# Nanobody variants against a cyanobacterial hydrogenase maturation protease

Target, hydrogenase maturation protease from Cyanophyceae: MSQYLIIGYGNTLRGDDGVGVRVAETIATQQWPAVQVLAVHQLTPELAENIASAKGVIFVDAVPSDAATVEVQPLQPIEIEETLGHTGDPRAILSLVKVLYGCCPAAWWVLIPGRNFEFGEELSPVTEKCLQEAISIIKKFTIN

Starting nanobody, numbered sequentially along the chain: EVQLVESGGGLVQAGGSLRLSCVASGIGYSINVMAWYRQPPGNERDWVATIVKGYALYADSVKGRFTVSRDNAKNTLYLQMNSLEPEDTATYYCWDLRRKIWGQGTLVTVSS

Predicted starting complex, target first:
């Protein structure tokens, strides 16, 4: 039976850039049914098989922002002929999934505002608050 | 029946450059979605770069220093490695993501 796949990613040694990983790890400890959770420091081609077999995929990432709330964007694979140099943009991975498997599950980007990306493991207060908001949002996506 | 053969490895001083090639052969075979991986001595194989038609993805450790490209007419994948560091010392492998086949590897040694 297909499950939702949650991929939290980022560098946990660079302040708020670790929040995606922290969301994934927190969700994993809560043992949600019908969900697979992966926490990685970067998006790699090995993820393509997991994504291809998922009911839907949710990417959780930090974004430099003045915002105080979580943003959710639906994702589509990029056009094959576009050049993409964006580190951390999941559209490139989705394009890889589509090329390799002929299809791509429904996908969303959960973007958590980050303020501080300096060396360190601590999340800023706003990012910590948004971590809880993100978990709530993701739970609503996956309950069905 | 399908073979991937890497070449271009060798010894280079830190700060130097190398260009690796991966030639794909086989009846009716053409490269499509290809990747470079590397295995440092005594360690696991790590992803380096992937090329898909009009775009490329890079591991954070090599971004800005390495460039993957391909020549479809020659069925050849390339990895241009600039600003080499001793930590780049590894056996480099090409991998066909669709067919899940590995090349034999080519050794790169970066001396300090």
């Amino acid at each position: 039976m297909s499950q939702y796949l949650i991929i939290g990613y980022g560098n946990t040694l660079r302040g708020d850039d670790g929040v995606g990983v922290r969301v994934a790890e927190t969700i994993a400890t809560q043992q949600w049914p019908a969900v697979q959770v992966l926490a990685v420091h970067q998006l790699t081609p090995e993820l393509a098989e997991n994504i291809a077999s998922a009911k839907g995929v949710i990417f959780v990432d930090a974004v430099p922002s003045d915002a105080a709330t979580v943003e959710v964007q639906p994702l589509q694979p990029i056009e094959i002929e576009e050049t993409l140099g964006h580190t951390g943009d999941p559209r490139a991975i989705l394009s890889l999934v589509k090329v390799l498997y002929g299809c791509c599950p429904a996908a969303w980007w959960v973007l958590i505002p980050g303020r501080n990306f300096e060396f360190g493991e601590e999340l800023s207060p706003v990012t910590e608050k948004c971590l809880q908001e993100a978990i709530s949002i993701i739970k609503k996506f996956t309950i069905n | 029946e399908v073979q991937l053969v890497e070449s271009g490895g060798g010894l280079v001083q830190a700060g130097g450059s190398l260009r690796l090639s991966c030639v794909a052969s086989g009846i009716g075979y053409s490269i499509n979605v290809m990747a470079w991986y590397r295995q440092p001595p005594g360690n696991e194989r790590d992803w380096v770069a992937t090329i898909v038609k009009g775009y490329a993805l890079y591991a954070d450790s090599v971004k800005g220093r390495f460039t993957v490209s391909r020549d479809n007419a020659k069925n050849t994948l390339y990895l241009q490695m600039n600003s080499l560091e001793p930590e780049d010392t590894a056996t480099y492998y090409c991998w066909d993501l669709r067919r899940k086949i590995w090349g034999q590897g080519t050794l790169v040694t970066v001396s300090s």

All structures and binding changes here were predicted by computer, and none was measured in the lab.

## CDR2 and its neighbors

The first variant combined Y55I, A56K and R99N. Binder Y55 had packed on target S95 and hydrogen-bonded to the backbone of A92 and L96, while binder A56 grazed target L84 and binder R99 had no stable contact. The prediction was a gain in affinity, and this variant became the template. I55 gave up the hydrogen bonds to rest on target I78, and K56 and N99 made no lasting contact. The hydrophobic pairing may have helped, though it was not tested alone.

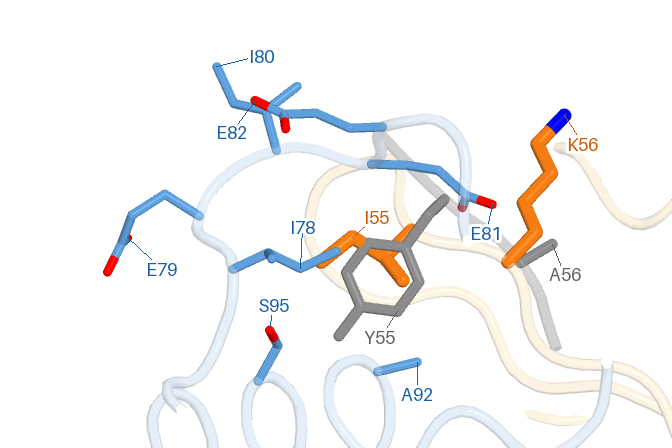
Y55I and A56K near target I78 to E82, A92 and S95, with old side chains gray, new ones orange and target residues blue. These views use one predicted model apiece and draw its polar contacts as dashes; some don't hold up in repeat predictions, and the text doesn't count them.

V33A and V52G shortened two binder valines, the first lying against target L100 and the second against L96 and V99. With both introduced, binding was predicted to weaken. A33 still reached target L100, but G52 lost its contacts and the pose shifted. Removing the hydrophobic side chain at 52 plausibly cost the binder a support on this helix.

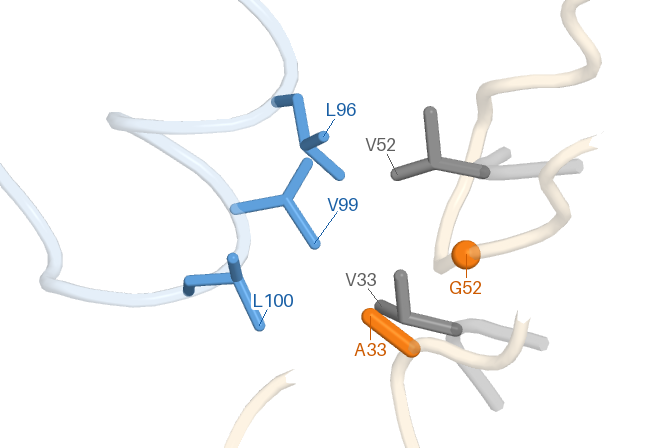
V33A and V52G beside target L96, V99 and L100.

V33A was then paired with G54S and L57S. In the template, binder V33 met target L100, G54 brushed target E81, and L57 packed on target A92. The model suggested a better binder, and all three mutations were carried forward. S54 packed on target E81 and framework W47 gained target Q42, while A33 and S57 kept only glancing contacts. Since V33A was tolerated here, V52G looked the likelier cause of the previous loss.

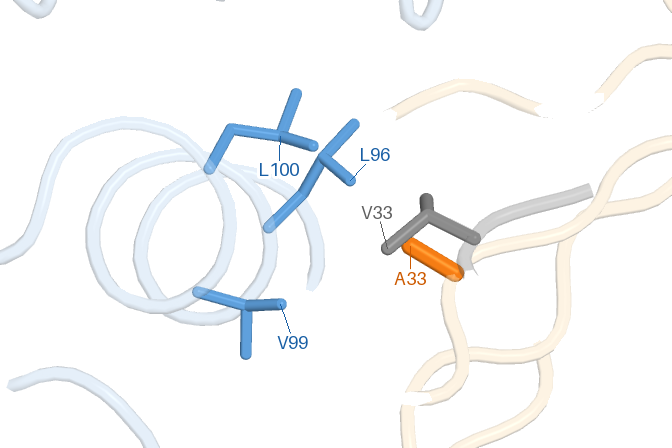
V33A beside target L96, V99 and L100.

## The loops around the target's L96 helix

Another variant carried I31V, K53G and L97I. Binder I31 had no stable contact, K53 leaned on target V99, and L97 spanned target P45, L96 and L100. As modeled, these mutations greatly impaired binding. V31 stayed off the target, G53 lost V99, and I97 lost L100. Binder R98 picked up target L100 and binder D60 bonded to target T87, but these additions apparently did not make up for the thinner packing.

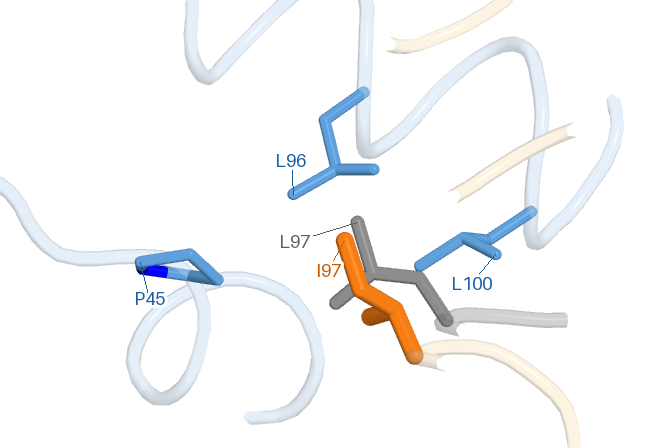
L97I among target P45, L96 and L100.

A33M, S54F and R98F placed large hydrophobic groups in all three loops. Binder A33 had skimmed target L96, V99 and L100, S54 had packed on target E81, and R98 had hydrogen-bonded to the backbone of target V99. For a binder taking on all three, the expected result was a large loss of binding. No reliable pose emerged, so crowding and loss of the arginine's hydrogen bond remained only possible explanations.

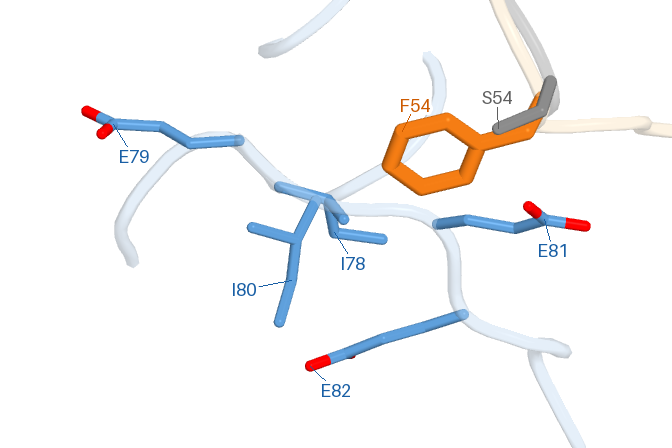
S54F near target I78 to E82, with the variant laid onto the earlier design's pose.

T50Y and K53R both fell in CDR2, where T50 only grazed target P45 and K53 packed on target V99. Following these mutations, the complex showed greatly improved predicted binding, and the variant became the template. Y50 packed on target P45, A92 and L96 and hydrogen-bonded to the backbone of A92 and I93, while R53 kept the V99 contact. Tyrosine probably filled space that threonine had left open, its ring covering nonpolar surface and its hydroxyl reaching the backbone. K53R may also have contributed.

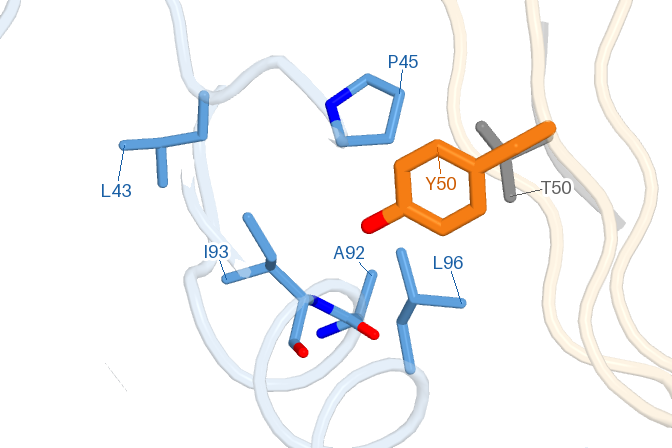
T50Y among target L43, P45, A92, I93 and L96.

Y50K, S57I and R98M replaced that tyrosine, a serine grazing target A92, and the arginine bonded to target V99. Assessed against the target, the variant had a large predicted loss in affinity. The model could not place it with confidence. A flexible, charged lysine would likely suit the largely nonpolar site poorly, although the other mutations could have shared the blame.

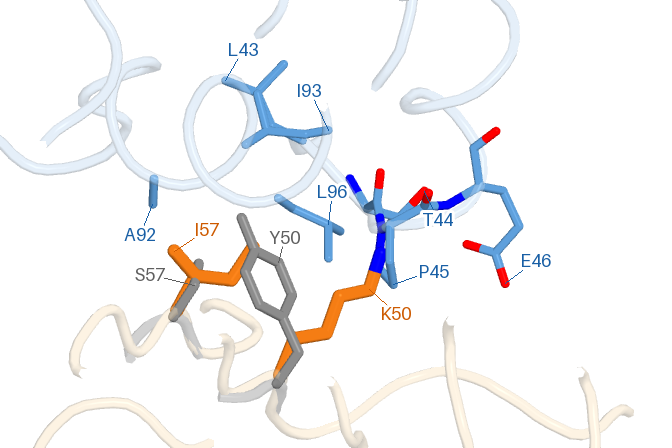
Y50K and S57I near target L43 to E46, A92, I93 and L96, with the variant laid onto the earlier design's pose.

L97V and R98P altered CDR3, where L97 touched target P45, L96 and L100, and R98 bonded to the backbone of target V99. Once they were introduced, binding was expected to weaken. The shorter V97 no longer reached target P45, and P98, which cannot donate a hydrogen bond, packed on target L100 instead. These losses seemed to outweigh a salt bridge gained between binder K100 and target E49.

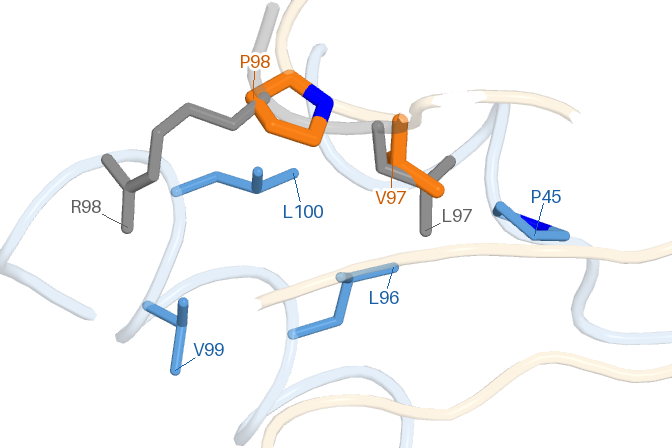
L97V and R98P beside target P45, L96, V99 and L100.

## CDR2 between target P45 and V99

Y50T and V52I changed the tyrosine bridging target P45, A92, I93 and L96, and the valine resting on target L96 and V99. The computed verdict was a much worse binder. T50 merely brushed target P45, and although I52 retained the valine's contacts, binder R53 lost its hold on target V99. The missing ring and hydroxyl were the likeliest cause.

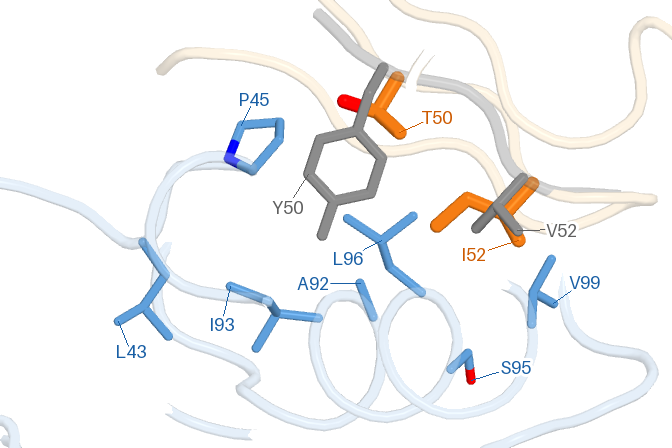
Y50T and V52I near target P45, A92, I93, L96 and V99.

Y50W came with S54D and A59M. Besides the tyrosine's packing and backbone bonds, these affected binder S54 on target E81 and the light touch of binder A59 on target Q42. In the model, the combination appeared to impair binding. W50 still covered target P45, A92 and L96 but made neither hydrogen bond, and binder I55 and L97 lost target A92 and L96 respectively. D54 brought a negative charge close to target E81, and M59 still only grazed Q42. An aromatic ring seemed to replace just part of what tyrosine offered.

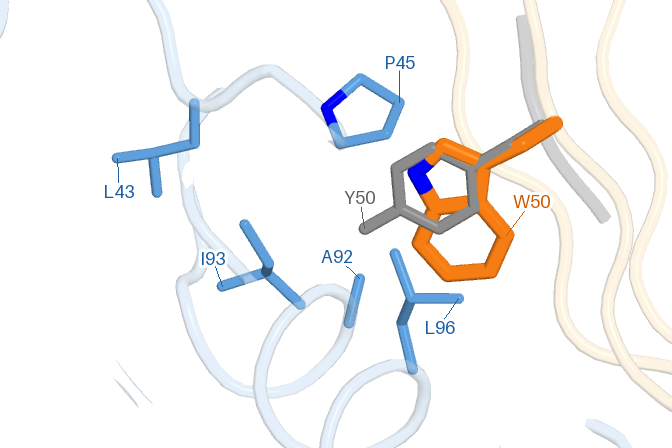
Y50W among target L43, P45, A92, I93 and L96.

R53V and I55E replaced the binder arginine lying on target V99 and the isoleucine packed on target I78 and A92. Were the binder to adopt both, the predicted result would be a large loss of binding. V53 hardly reached target V99, and E55 made only faint contacts with target I78, E79, T83 and S95. Valine was probably too short, while glutamate put a charge on a hydrophobic patch beside an acidic loop.

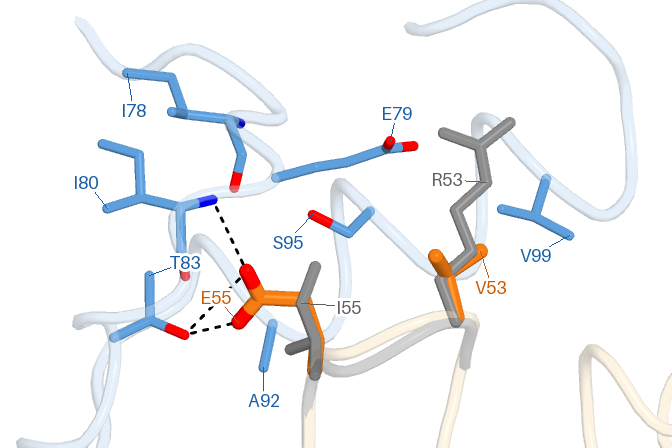
I55E and R53V near target I78, E79, A92, S95 and V99.

## CDR3 and the site around position 50

N32L, L97E and R98S were tested together. Binder N32 had brushed target V99, L97 had packed on target P45, L96 and L100, and R98 had bonded to the backbone of target V99. Afterward, the modeled complex showed severely impaired binding. L32 gained packing on target V99, but E97 lost P45 and S98 lost the hydrogen bond. A carboxylate against two target leucines was probably costly.

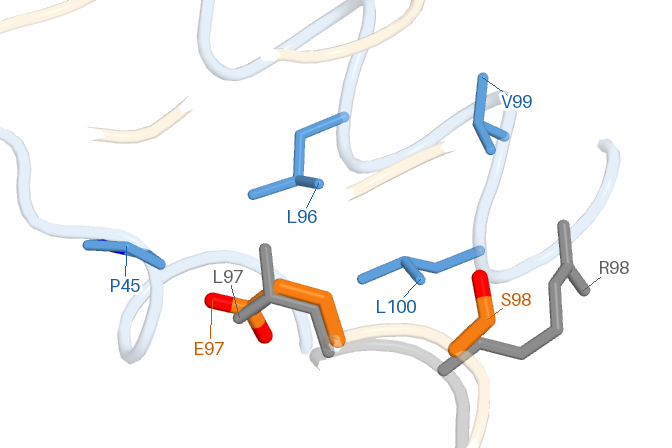
L97E and R98S beside target P45, L96, V99 and L100.

Y50H and S54D changed the tyrosine anchored at target P45, A92, I93 and L96, and the serine on target E81. The prediction for this pair was a steep drop in affinity. H50 kept only target P45, and D54 again sat near the like charge of target E81. Histidine's smaller ring apparently could not span the site, and repulsion may have added to the loss.

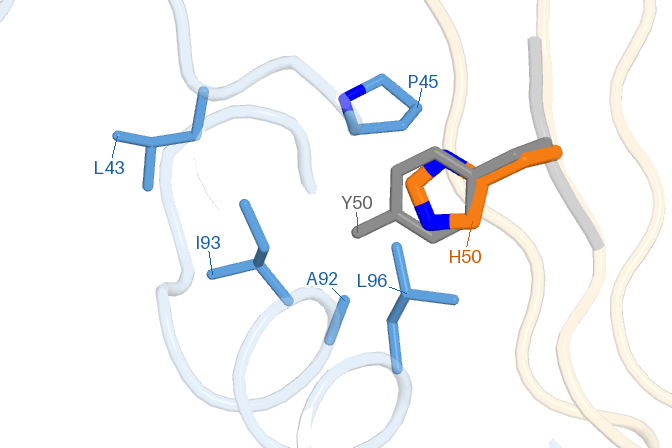
Y50H among target L43, P45, A92, I93 and L96.

Y50S and R98Y replaced the residues bonded to the target backbone at A92 and I93, and at V99, respectively. With these in the binder, binding was predicted to weaken sharply. The nanobody took a different pose, with S50 hydrogen-bonded to target T29 and Y98 to target E25. The move more likely reflected lost anchors than a useful new site.

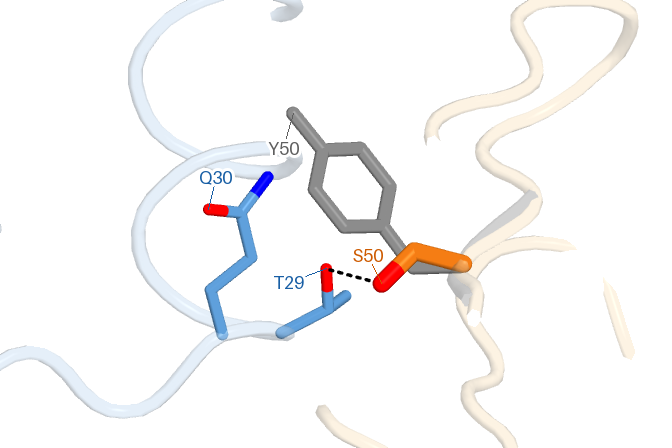
Y50S near target T29 and Q30, with the old binder laid onto the new pose.

Y50T, I55T and R98P altered the same two residues, along with the isoleucine on target I78 and A92. The model pointed to a far worse binder. T50 only skimmed target P45, T55 traded target I78 for a backbone hydrogen bond to I80, and P98 rested on target L100. Binder R53 and L97 also lost target V99 and L100 respectively, so one new polar contact apparently could not offset widespread unpacking.

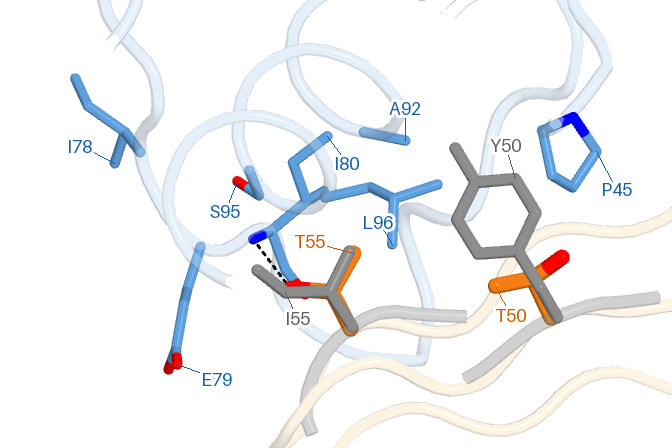
I55T and Y50T near target P45, I78, I80, A92 and L96.

Y50R and A59R put arginines in place of the tyrosine wedged against target P45, A92 and L96 and the alanine grazing target Q42. As modeled, they severely impaired binding. No trustworthy pose was found, leaving no contacts to explain the result. As with lysine, a charge at position 50 may have been hard to accommodate.

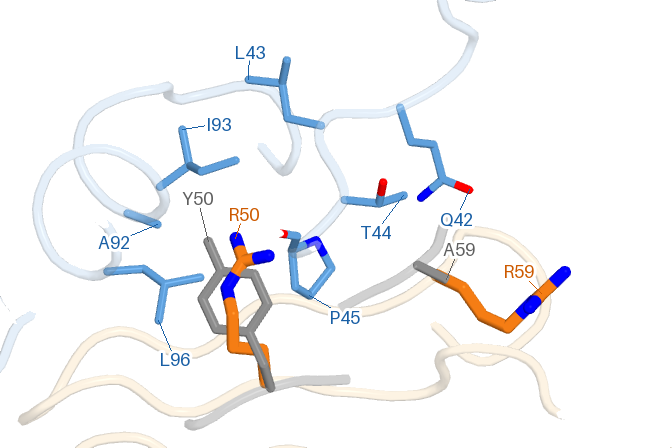
Y50R and A59R near target Q42 to P45, A92, I93 and L96.

## The interface as a whole

The best design was the template formed by T50Y and K53R, which also carried V33A, G54S, Y55I, A56K, L57S and R99N. It had a confidently modeled interface and was predicted to bind far better than the starting nanobody.

Its sequence: EVQLVESGGGLVQAGGSLRLSCVASGIGYSINAMAWYRQPPGNERDWVAYIVRSIKSYADSVKGRFTVSRDNAKNTLYLQMNSLEPEDTATYYCWDLRNKIWGQGTLVTVSS

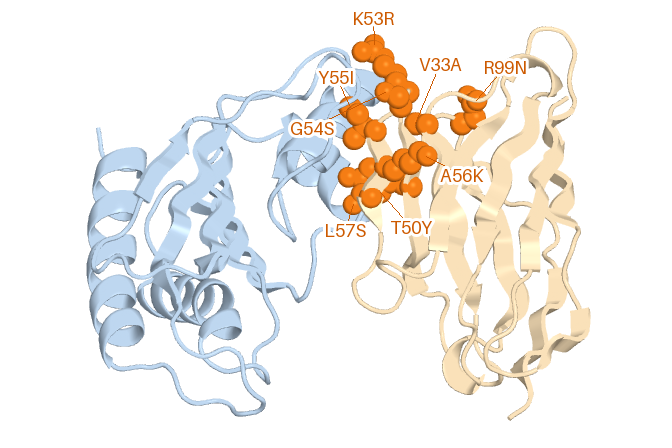
The final complex, with the target pale blue, the binder pale orange and side chains that differ from the start as orange spheres.

The predictions favored hydrophobic cover over target P45, A92, L96, V99 and L100, secured by hydrogen bonds to the target backbone. Tyrosine at binder position 50 supplied both, and every variant replacing it fared worse, though always alongside other mutations. Also favored were valine at 52, leucine at 97, a long side chain at 53 reaching target V99, isoleucine at 55 on target I78, a small neutral residue at 54 beside target E81, and arginine at 98 for the V99 backbone. Binder framework residues Y37, W47, D60 and K63 held target E46, Q42, T44, P45 and T87, but were never varied.

The predictions argued against charged residues at binder positions 50, 55 and 97, acidic residues next to target E81, and shorter side chains at 50, 52, 53 and 97.